Scientist: The binder covers a patch of exposed aromatic rings, greasy side chains and loops on 7-carboxy-7-deazaguanine synthase from Bacteroidales.

The target is: MTYKINEIFYSLQGEGFWTGTPSIFIRFSGCNLQCAFCDTRHKEGNMMSEEEILNSTKKFPAKHVVLTGGEPSLFVKETLLEKLHAQGKFIAIETNGTHELPKGIDWVTLSPKNNFQQKADLILKHCDELKIVYTKAEFNPYLDIKAKHRYLQPCDTGNLAENKKILQATINFIKANPIWRLSLQTHKIIGVQ

The starting binder, a two-helix miniprotein, is: NEEERLKRMIELTEEQIEVMYELLSKARRQGNKEGEEIVENMIDQLFERLAQLEKEAAAEKAR

In silico complex, binder last:
């Protein structure tokens, strides 16, 4: 089994529930959506066998594996997940929710893109954490999704003054709606990959 | 299984706390008061998370 992999790297998780956790990131190439605020070049990559992927993950001391990308749910198969579990890994996925997940995922971070793209049909009905990029108060909160944890992440527009306004608006919204928690992109604040 | 998953979540939360103390130390050395306050608040939340996960793990084991 081979996969097109953009990169595999070891860093701290900078976002959401697992912020600050030492993590091995497996970034898959390819996505079924276009996102204006995606900061990853997910179309580039190299073909890697499952053995090559497992050799890369084995050399890092972290147990937390983050399947990310583009859209990893399009590609990842149960056989890779079984072998990662055999290494003692805890497998998290970051997904837009438009495709069914294979068995063997330990943690589902759902980031639906309907607030930024039309026709992103959401298939997933539950997740461990729902993370929505916040730009303004009128957004789909996905209250019909069974999520254990709910995060708003202030949008990074590339403009510092606009980012400050969005951050303050996000904080004010969370204060008024305390089912939400704040997710910062701490890797950008602290200067890690 | 859920018991094993919760055990691993506890281990990961303990790792988060360790890293957050390192980041707190870094923020203090840099005089970064805003970063210091953010990290302190995160540490408090992580200890609460750890306590909740331990309760869930105990409940799952008792089933």
């Amino acid at each position: 089994m081979t996969y097109k992999i953009n990169e595999i790297f070891y860093s701290l998780q900078g976002e959401g529930f697992w912020t600050g956790t030492p993590s091995i990131f497996i970034r898959f190439s390819g996505c079924n959506l276009q996102c204006a605020f995606c900061d990853t070049r997910h179309k580039e990559g190299n073909m890697m066998s499952e053995e090559e992927i497992l050799n890369s993950t084995k050399k890092f001391p972290a147990k937390h594996v983050v399947l990310t990308g583009g859209e990893p749910s399009l590609f990842v198969k149960e056989t890779l997940l079984e072998k990662l579990h055999a290494q003692g890994k805890f497998i998290a996925i970051e997904t837009n929710g438009t495709h069914e997940l294979p068995k063997g995922i330990d943690w589902v971070t759902l980031s639906p893109k309907n607030n930024f793209q039309q026709k992103a049909d959401l298939i997933l009905k539950h997740c461990d954490e729902l993370k929505i990029v916040y730009t303004k108060a009128e957004f789909n909160p996905y209250l019909d999704i069974k999520a254990k944890h709910r995060y708003l992440q202030p949008c990074d527009t590339g403009n510092l003054a606009e980012n400050k306004k969005i951050l303050q608006a996000t904080i004010n919204f969370i204060k008024a709606n305390p089912i939400w928690r704040l997710s910062l992109q701490t890797h950008k604040i602290i200067g890690v990959q | 299984n859920e018991e094993e998953r919760l055990k691993r979540m506890i281990e990961l939360t303990e790792e988060q706390i360790e890293v957050m103390y390192e980041l707190l130390s870094k923020a203090r050395r840099q005089g970064n008061k805003e970063g210091e306050e953010i990290v302190e608040n995160m540490i408090d939340q992580l200890f609460e998370r750890l306590a909740q996960l331990e309760k869930e793990a105990a409940a799952e084991k008792a089933r």

Colleague: All structures and binding effects here are computed, not measured. Replacements are in the binder, and the residues they contact are the target's.

Scientist: Lys7 has no steady contact, Leu23 rests on Ile190, and Lys26 grazes it. Should I worry that Lys7Glu, Leu23Phe and Lys26Gln might wreck binding?

Colleague: No, predicted binding barely moves. Phe23 spreads over the target's Leu12, His187, Ile190 and Val192, Gln26 meets Val192, and Glu7 stays free. The extra contacts bring no net gain, so the starting design remains the incumbent.

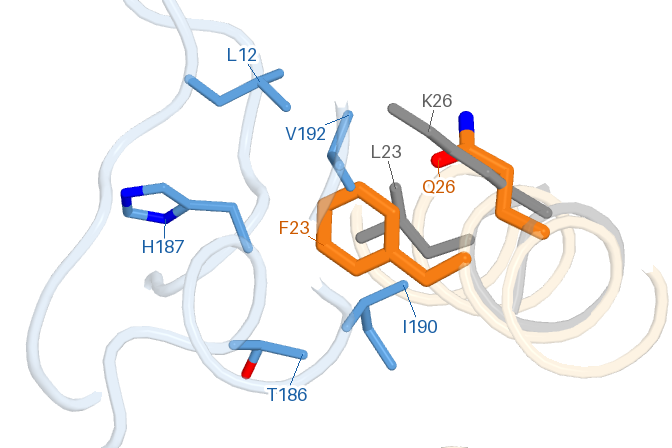
Leu23Phe and Lys26Gln near Ile190 and Val192, with old side chains gray, new ones orange and target residues blue. Here and below, any dashes link polar atoms that lie close in one sampled model; a bond that most other predictions lack is treated as absent in the text.

Scientist: Gln16 hydrogen-bonds to the backbone of Phe17 and Thr19, while Val19 lies on the target's Leu12, Gly20 and Pro22. What do Gln16Trp and Val19Met do?

Colleague: Predicted binding drops sharply, with no reliable placement of the binder. Tryptophan probably cannot reproduce the amide's bonds, and both replacements may crowd the loop.

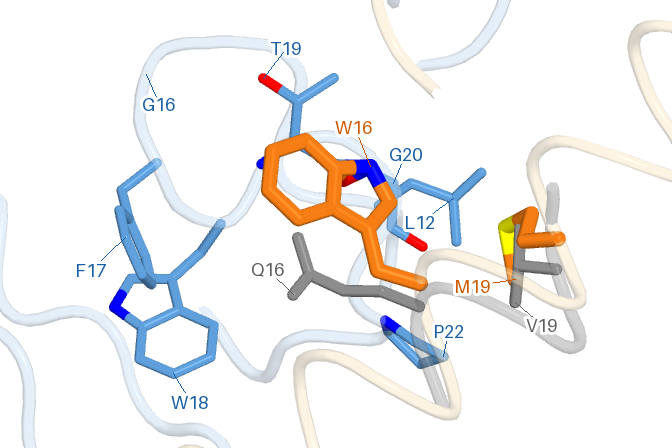
Gln16Trp and Val19Met beside the target loop from Phe17 to Pro22.

Scientist: Met9 nestles among Phe17, Trp18, Phe90 and Trp107, and Arg49 bonds to Phe17's backbone. Does a variant with Met9Leu and Arg49Gln at least match the incumbent?

Colleague: No, it falls far short in the prediction, and its position is uncertain. Branched leucine may fit the rings poorly, or glutamine may be too short for the bond.

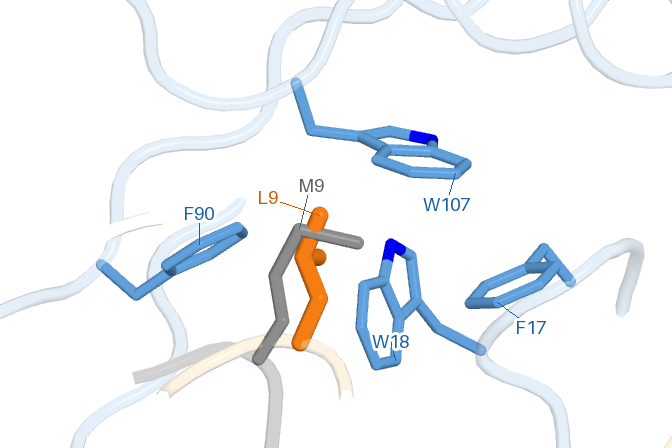
Met9Leu among Phe17, Trp18, Phe90 and Trp107.

Scientist: Glu11 pairs with Lys63, Glu15 brushes Thr21 and Pro22, and Gln16 holds the loop backbone. Could Glu11Arg, Glu15Asp and Gln16Ile hurt?

Colleague: Yes, binding is predicted to worsen greatly, again without a dependable pose. Isoleucine's side chain cannot hydrogen-bond, and arginine might repel Lys63.

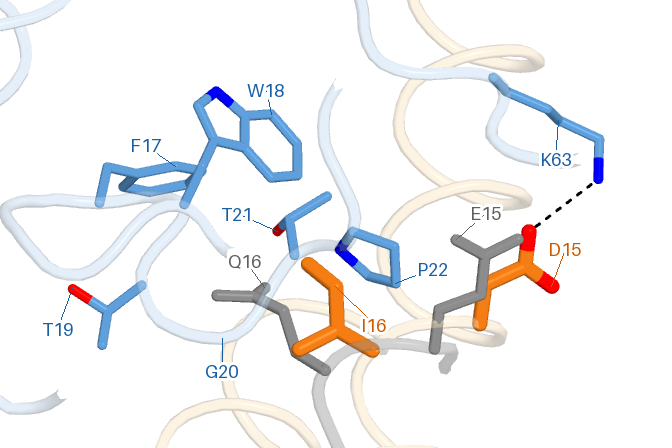
Gln16Ile and Glu15Asp near Phe17, Thr19, Pro22 and Lys63.

Scientist: On the second helix, Met42 touches Thr19 and Gln45 hardly reaches Arg181. What is the impact of Met42His and Gln45Glu?

Colleague: Predicted binding strength increases, making this the incumbent. His42 still touches Thr19, and Glu45 forms a salt bridge with Arg181. That charge pairing plausibly helps, though the replacements come together.

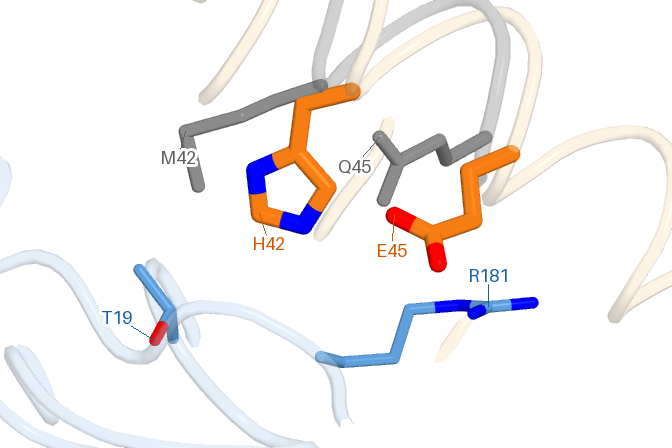
Met42His and Gln45Glu with Thr19 and Arg181.

Scientist: Arg8 leans on Phe90, and Leu23 now sits on Thr186 and Val192. Do Arg8Met and Leu23Phe clear the bar?

Colleague: Yes, the variant is predicted to surpass the incumbent, and replaces it. Met8 contacts Lys89 and Phe90, while Phe23 adds the target's Leu12, His187 and Ile190. Since Phe23 appears earlier without a gain, removing positive charge near Lys89 may matter too.

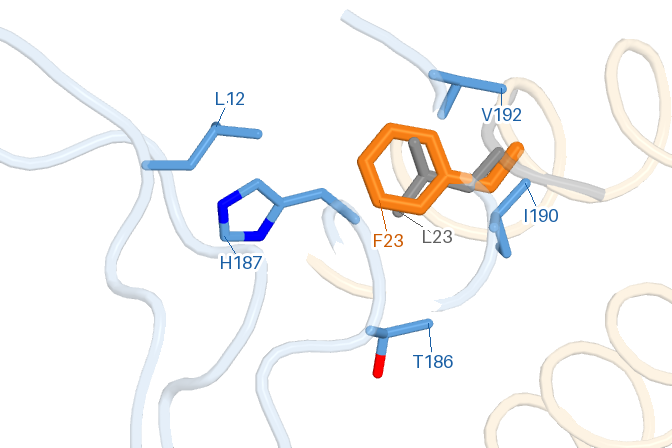
Leu23Phe with the target's Leu12, Thr186, His187, Ile190 and Val192.

Scientist: Phe23 covers that patch, and Gly35 just skims Ile190. Should Phe23Met and Gly35Leu worry me?

Colleague: Yes, modelled binding weakens. Met23 keeps only Ile190, and Leu35 scarcely meets Ile189. A broad ring seems to cover this surface better than a thin chain.

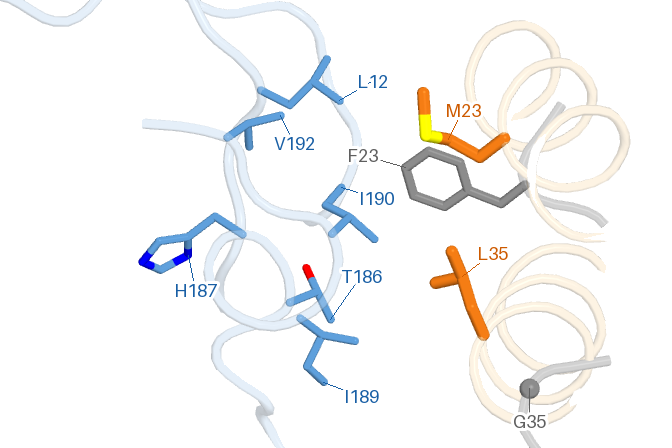
Phe23Met and Gly35Leu near Ile189, Ile190 and Val192.

Scientist: Glu15 lightly touches Thr21, Pro22 and Lys63, and Phe23 spans the same patch. How do Glu15Asp and Phe23Trp affect binding?

Colleague: Predicted strength is essentially unchanged, so the incumbent stays. Asp15 grazes Pro22, and Trp23 trades Ile190 for Gly20. Other contacts shift, including loss of the Glu45 bridge, but a larger ring appears tolerated.

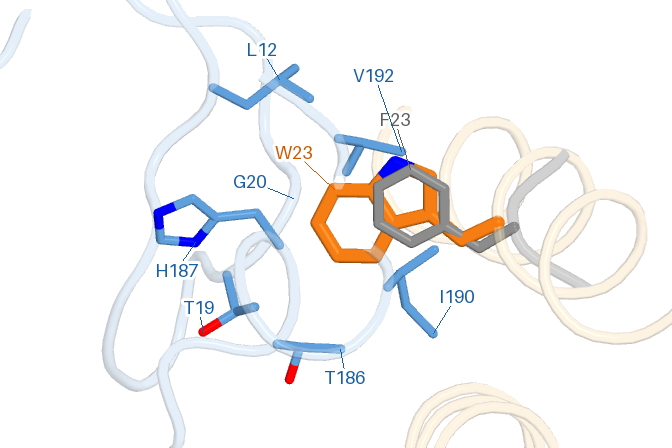
Phe23Trp amid the target's Leu12, Gly20, Thr186, Ile190 and Val192.

Scientist: Val19 rests on Gly20 and Pro22, and Arg49 bonds to Phe17's backbone. Do Val19Lys and Arg49Phe keep up with the incumbent?

Colleague: No, the computed binding falls short. Lys19 loses Pro22. Phe49 lies against Phe17, Trp107 and His149, but that packing may not repay the lost hydrogen bond.

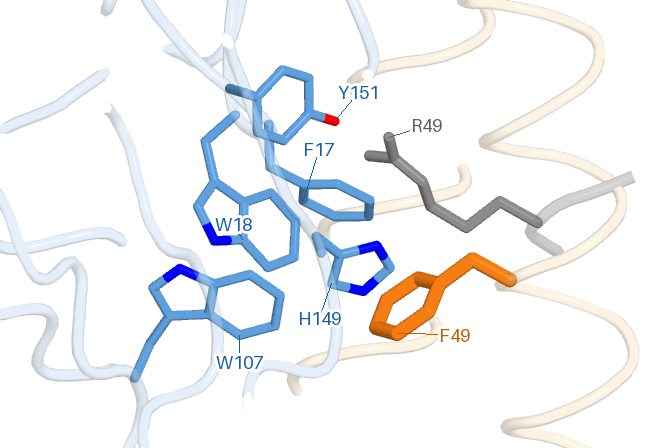
Arg49Phe with Phe17, Trp107 and His149.

Scientist: Thr13 brushes Trp18, Ala27 brushes Ile190, and His42 contacts Thr19. Are Thr13Val, Ala27Val and His42Ile a risk?

Colleague: Yes, a large loss is predicted. Val13 settles on Trp18, Val27 still only grazes Ile190, and Ile42 moves to Thr186. The contacts don't explain the drop, though these branched residues may strain the helices.

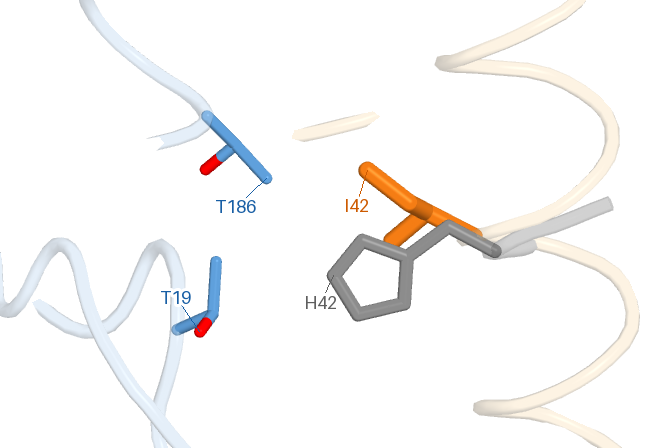
His42Ile with Thr19 and Thr186.

Scientist: Glu3 has no lasting contact, Glu11 pairs with Lys63, and Met20 skims Gly20 and Thr186. What follows from Glu3Tyr, Glu11Tyr and Met20Phe?

Colleague: Modelled binding strengthens, and all three carry into the new incumbent. Tyr3 stays free, Tyr11 lies against Lys63, and Phe20 covers Thr19 and Thr186. The binder's Asn32 also bonds to Ile189's backbone. Added ring packing may outweigh the lost salt bridge.

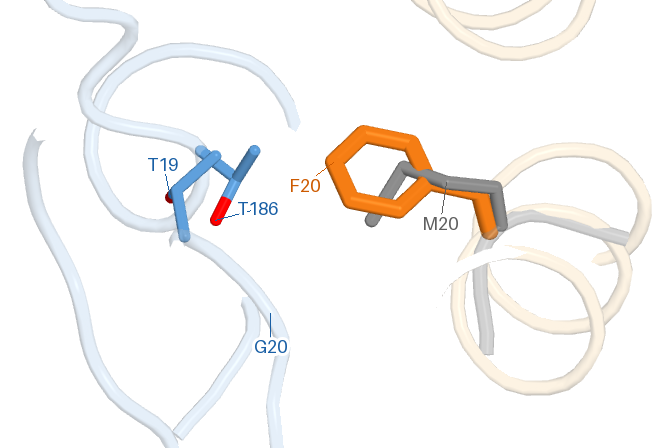
Met20Phe with the target's Thr19, Gly20 and Thr186.

Scientist: Met9 sits among Trp18, Phe90 and Trp107, Glu15 touches Pro22, and Gln30 bonds to Ile190's backbone. Is a variant with Met9Phe, Glu15Asn and Gln30Gly at least as good?

Colleague: No, it is predicted to be far worse. Phe9 keeps the same neighbours, Asn15 pulls back, and Gly30 makes no steady contact. Losing the backbone bonds from Gln30 and the binder's Lys26 could contribute, as could crowding by Phe9.

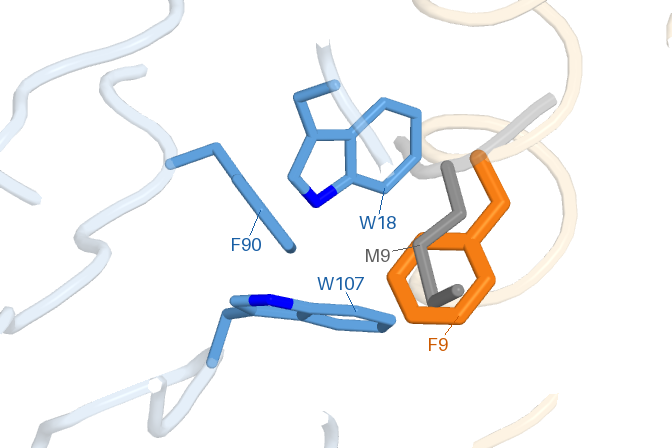
Met9Phe among Trp18, Phe90 and Trp107.

Scientist: Arg5 bonds to Asp106's backbone and pairs with Asp128, though Lys148 is close. Tyr11 rests on Lys63. Might Arg5Glu and Tyr11Lys spoil binding?

Colleague: Yes, the prediction is much worse. Glu5 loses both interactions and puts negative charge beside Asp106, a likely penalty. Lys11 still touches Lys63, but shares its charge.

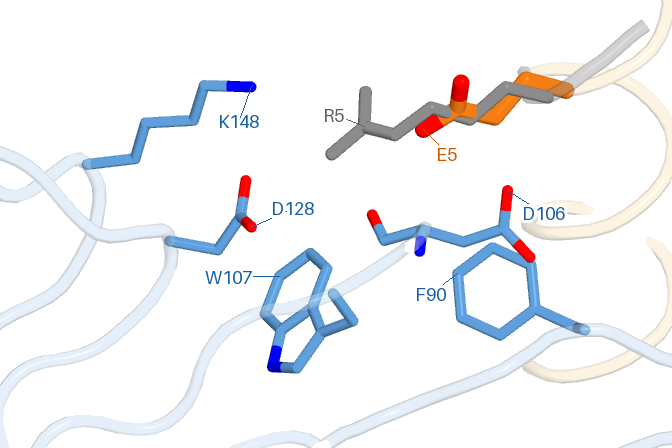
Arg5Glu near Asp106, Asp128 and Lys148.

Scientist: Asn32, in the binder's loop, bonds to Ile189's backbone, and Arg49 to Phe17's. What is the effect of Asn32Ser and Arg49Met?

Colleague: Computed binding strength decreases steeply. Ser32 lets go, and Met49 touches Phe17 without the bond. Lys26 and Gln30 lose their backbone bonds too, suggesting these polar anchors support one another.

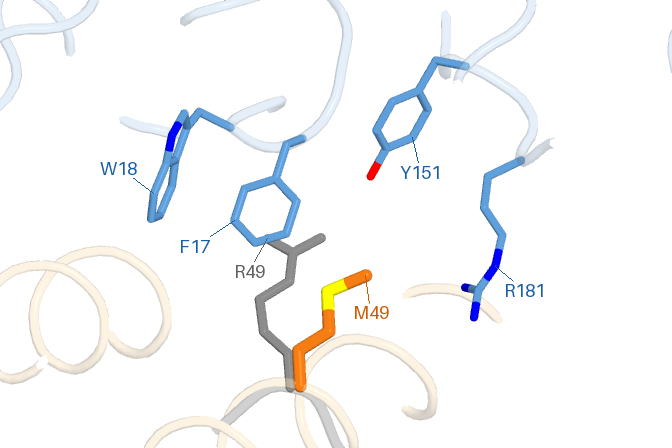
Arg49Met with Phe17, Trp18, Tyr151 and Arg181.

Scientist: Met9 contacts Trp18, Phe90 and Trp107, while Phe20 covers Thr19 and Thr186. Do Met9Val and Phe20Val meet the incumbent's standard?

Colleague: No, predicted binding is weaker. Val9 misses Trp107, and Val20 only brushes Thr19. Both probably leave space unfilled.

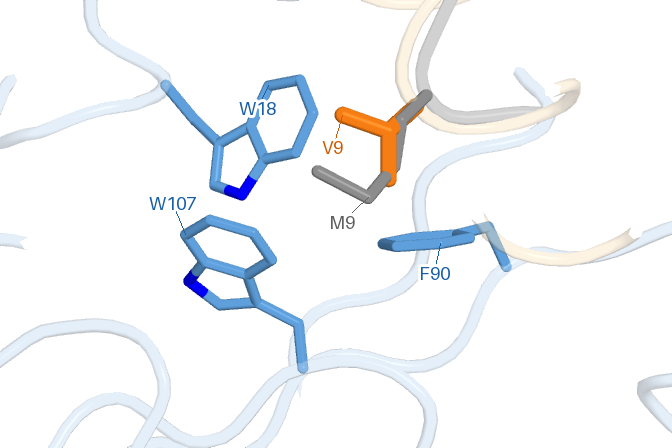
Met9Val with Trp18, Phe90 and Trp107.

Scientist: With Met9 in that aromatic cluster and Tyr11 on Lys63, should I be wary of Met9Phe and Tyr11Trp?

Colleague: Yes, binding is expected to suffer badly. Both keep their partners, but the binder's Arg5 loses its bond to Asp106 and its Leu12 leaves His64. The extra bulk may displace the helix.

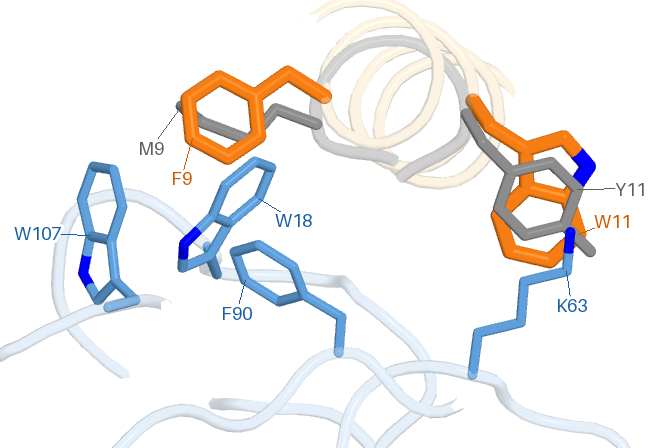
Met9Phe and Tyr11Trp with Trp18, Lys63, Phe90 and Trp107.

Scientist: Val19 touches Gly20 and Pro22, Val39 touches Ile190, and His42 now touches Leu184. What do Val19Ala, Val39Pro and His42Asn do?

Colleague: Predicted binding falls a long way. Ala19 keeps only Gly20, Pro39 and Asn42 lose steady contact, and the binder's Phe20 and Phe23 slip off Thr186. Proline probably distorts the second helix, while the smaller side chains cover less.

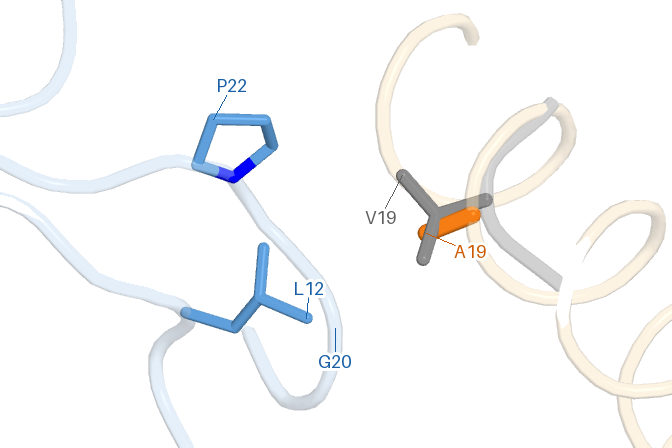
Val19Ala with the target's Leu12, Gly20 and Pro22.

Scientist: Which design is best overall?

Colleague: The one carrying Glu3Tyr, Arg8Met, Glu11Tyr, Met20Phe, Leu23Phe, Met42His and Gln45Glu. It is predicted to bind far better than the start, with a confidently modelled interface.

Its sequence is: NEYERLKMMIYLTEEQIEVFYEFLSKARRQGNKEGEEIVENHIDELFERLAQLEKEAAAEKAR

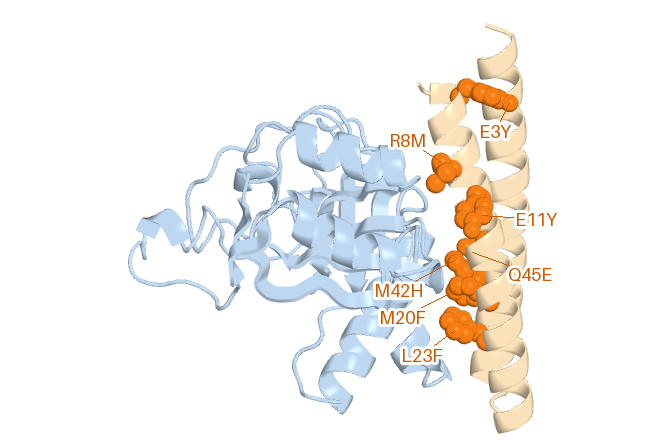
The final complex, with the target pale blue, the binder pale orange and changed side chains as orange spheres.

Scientist: So what does this target want from a binder?

Colleague: Replacements come in groups, so individual roles are inferred. The predictions favor flexible Met9 among the target's Trp18, Phe90 and Trp107, with the binder's Met8 and Leu12 alongside, and compact Val19 against Gly20 and Pro22. They favor rings at binder positions 20 and 23 over the Thr186 region, Tyr11 against Lys63, and His42 by Leu184.

Polar side chains should hold the target's exposed backbone: Gln16 and Arg49 around Phe17, and Lys26, Gln30 and Asn32 along Ile189 to Gly191. Arg5 suits Asp128, and Glu45 suits Arg181. The predictions argue against trading these anchors for hydrophobic bulk, resizing positions 9 or 19, introducing like charges beside Asp106 or Lys63, or putting proline inside a helix.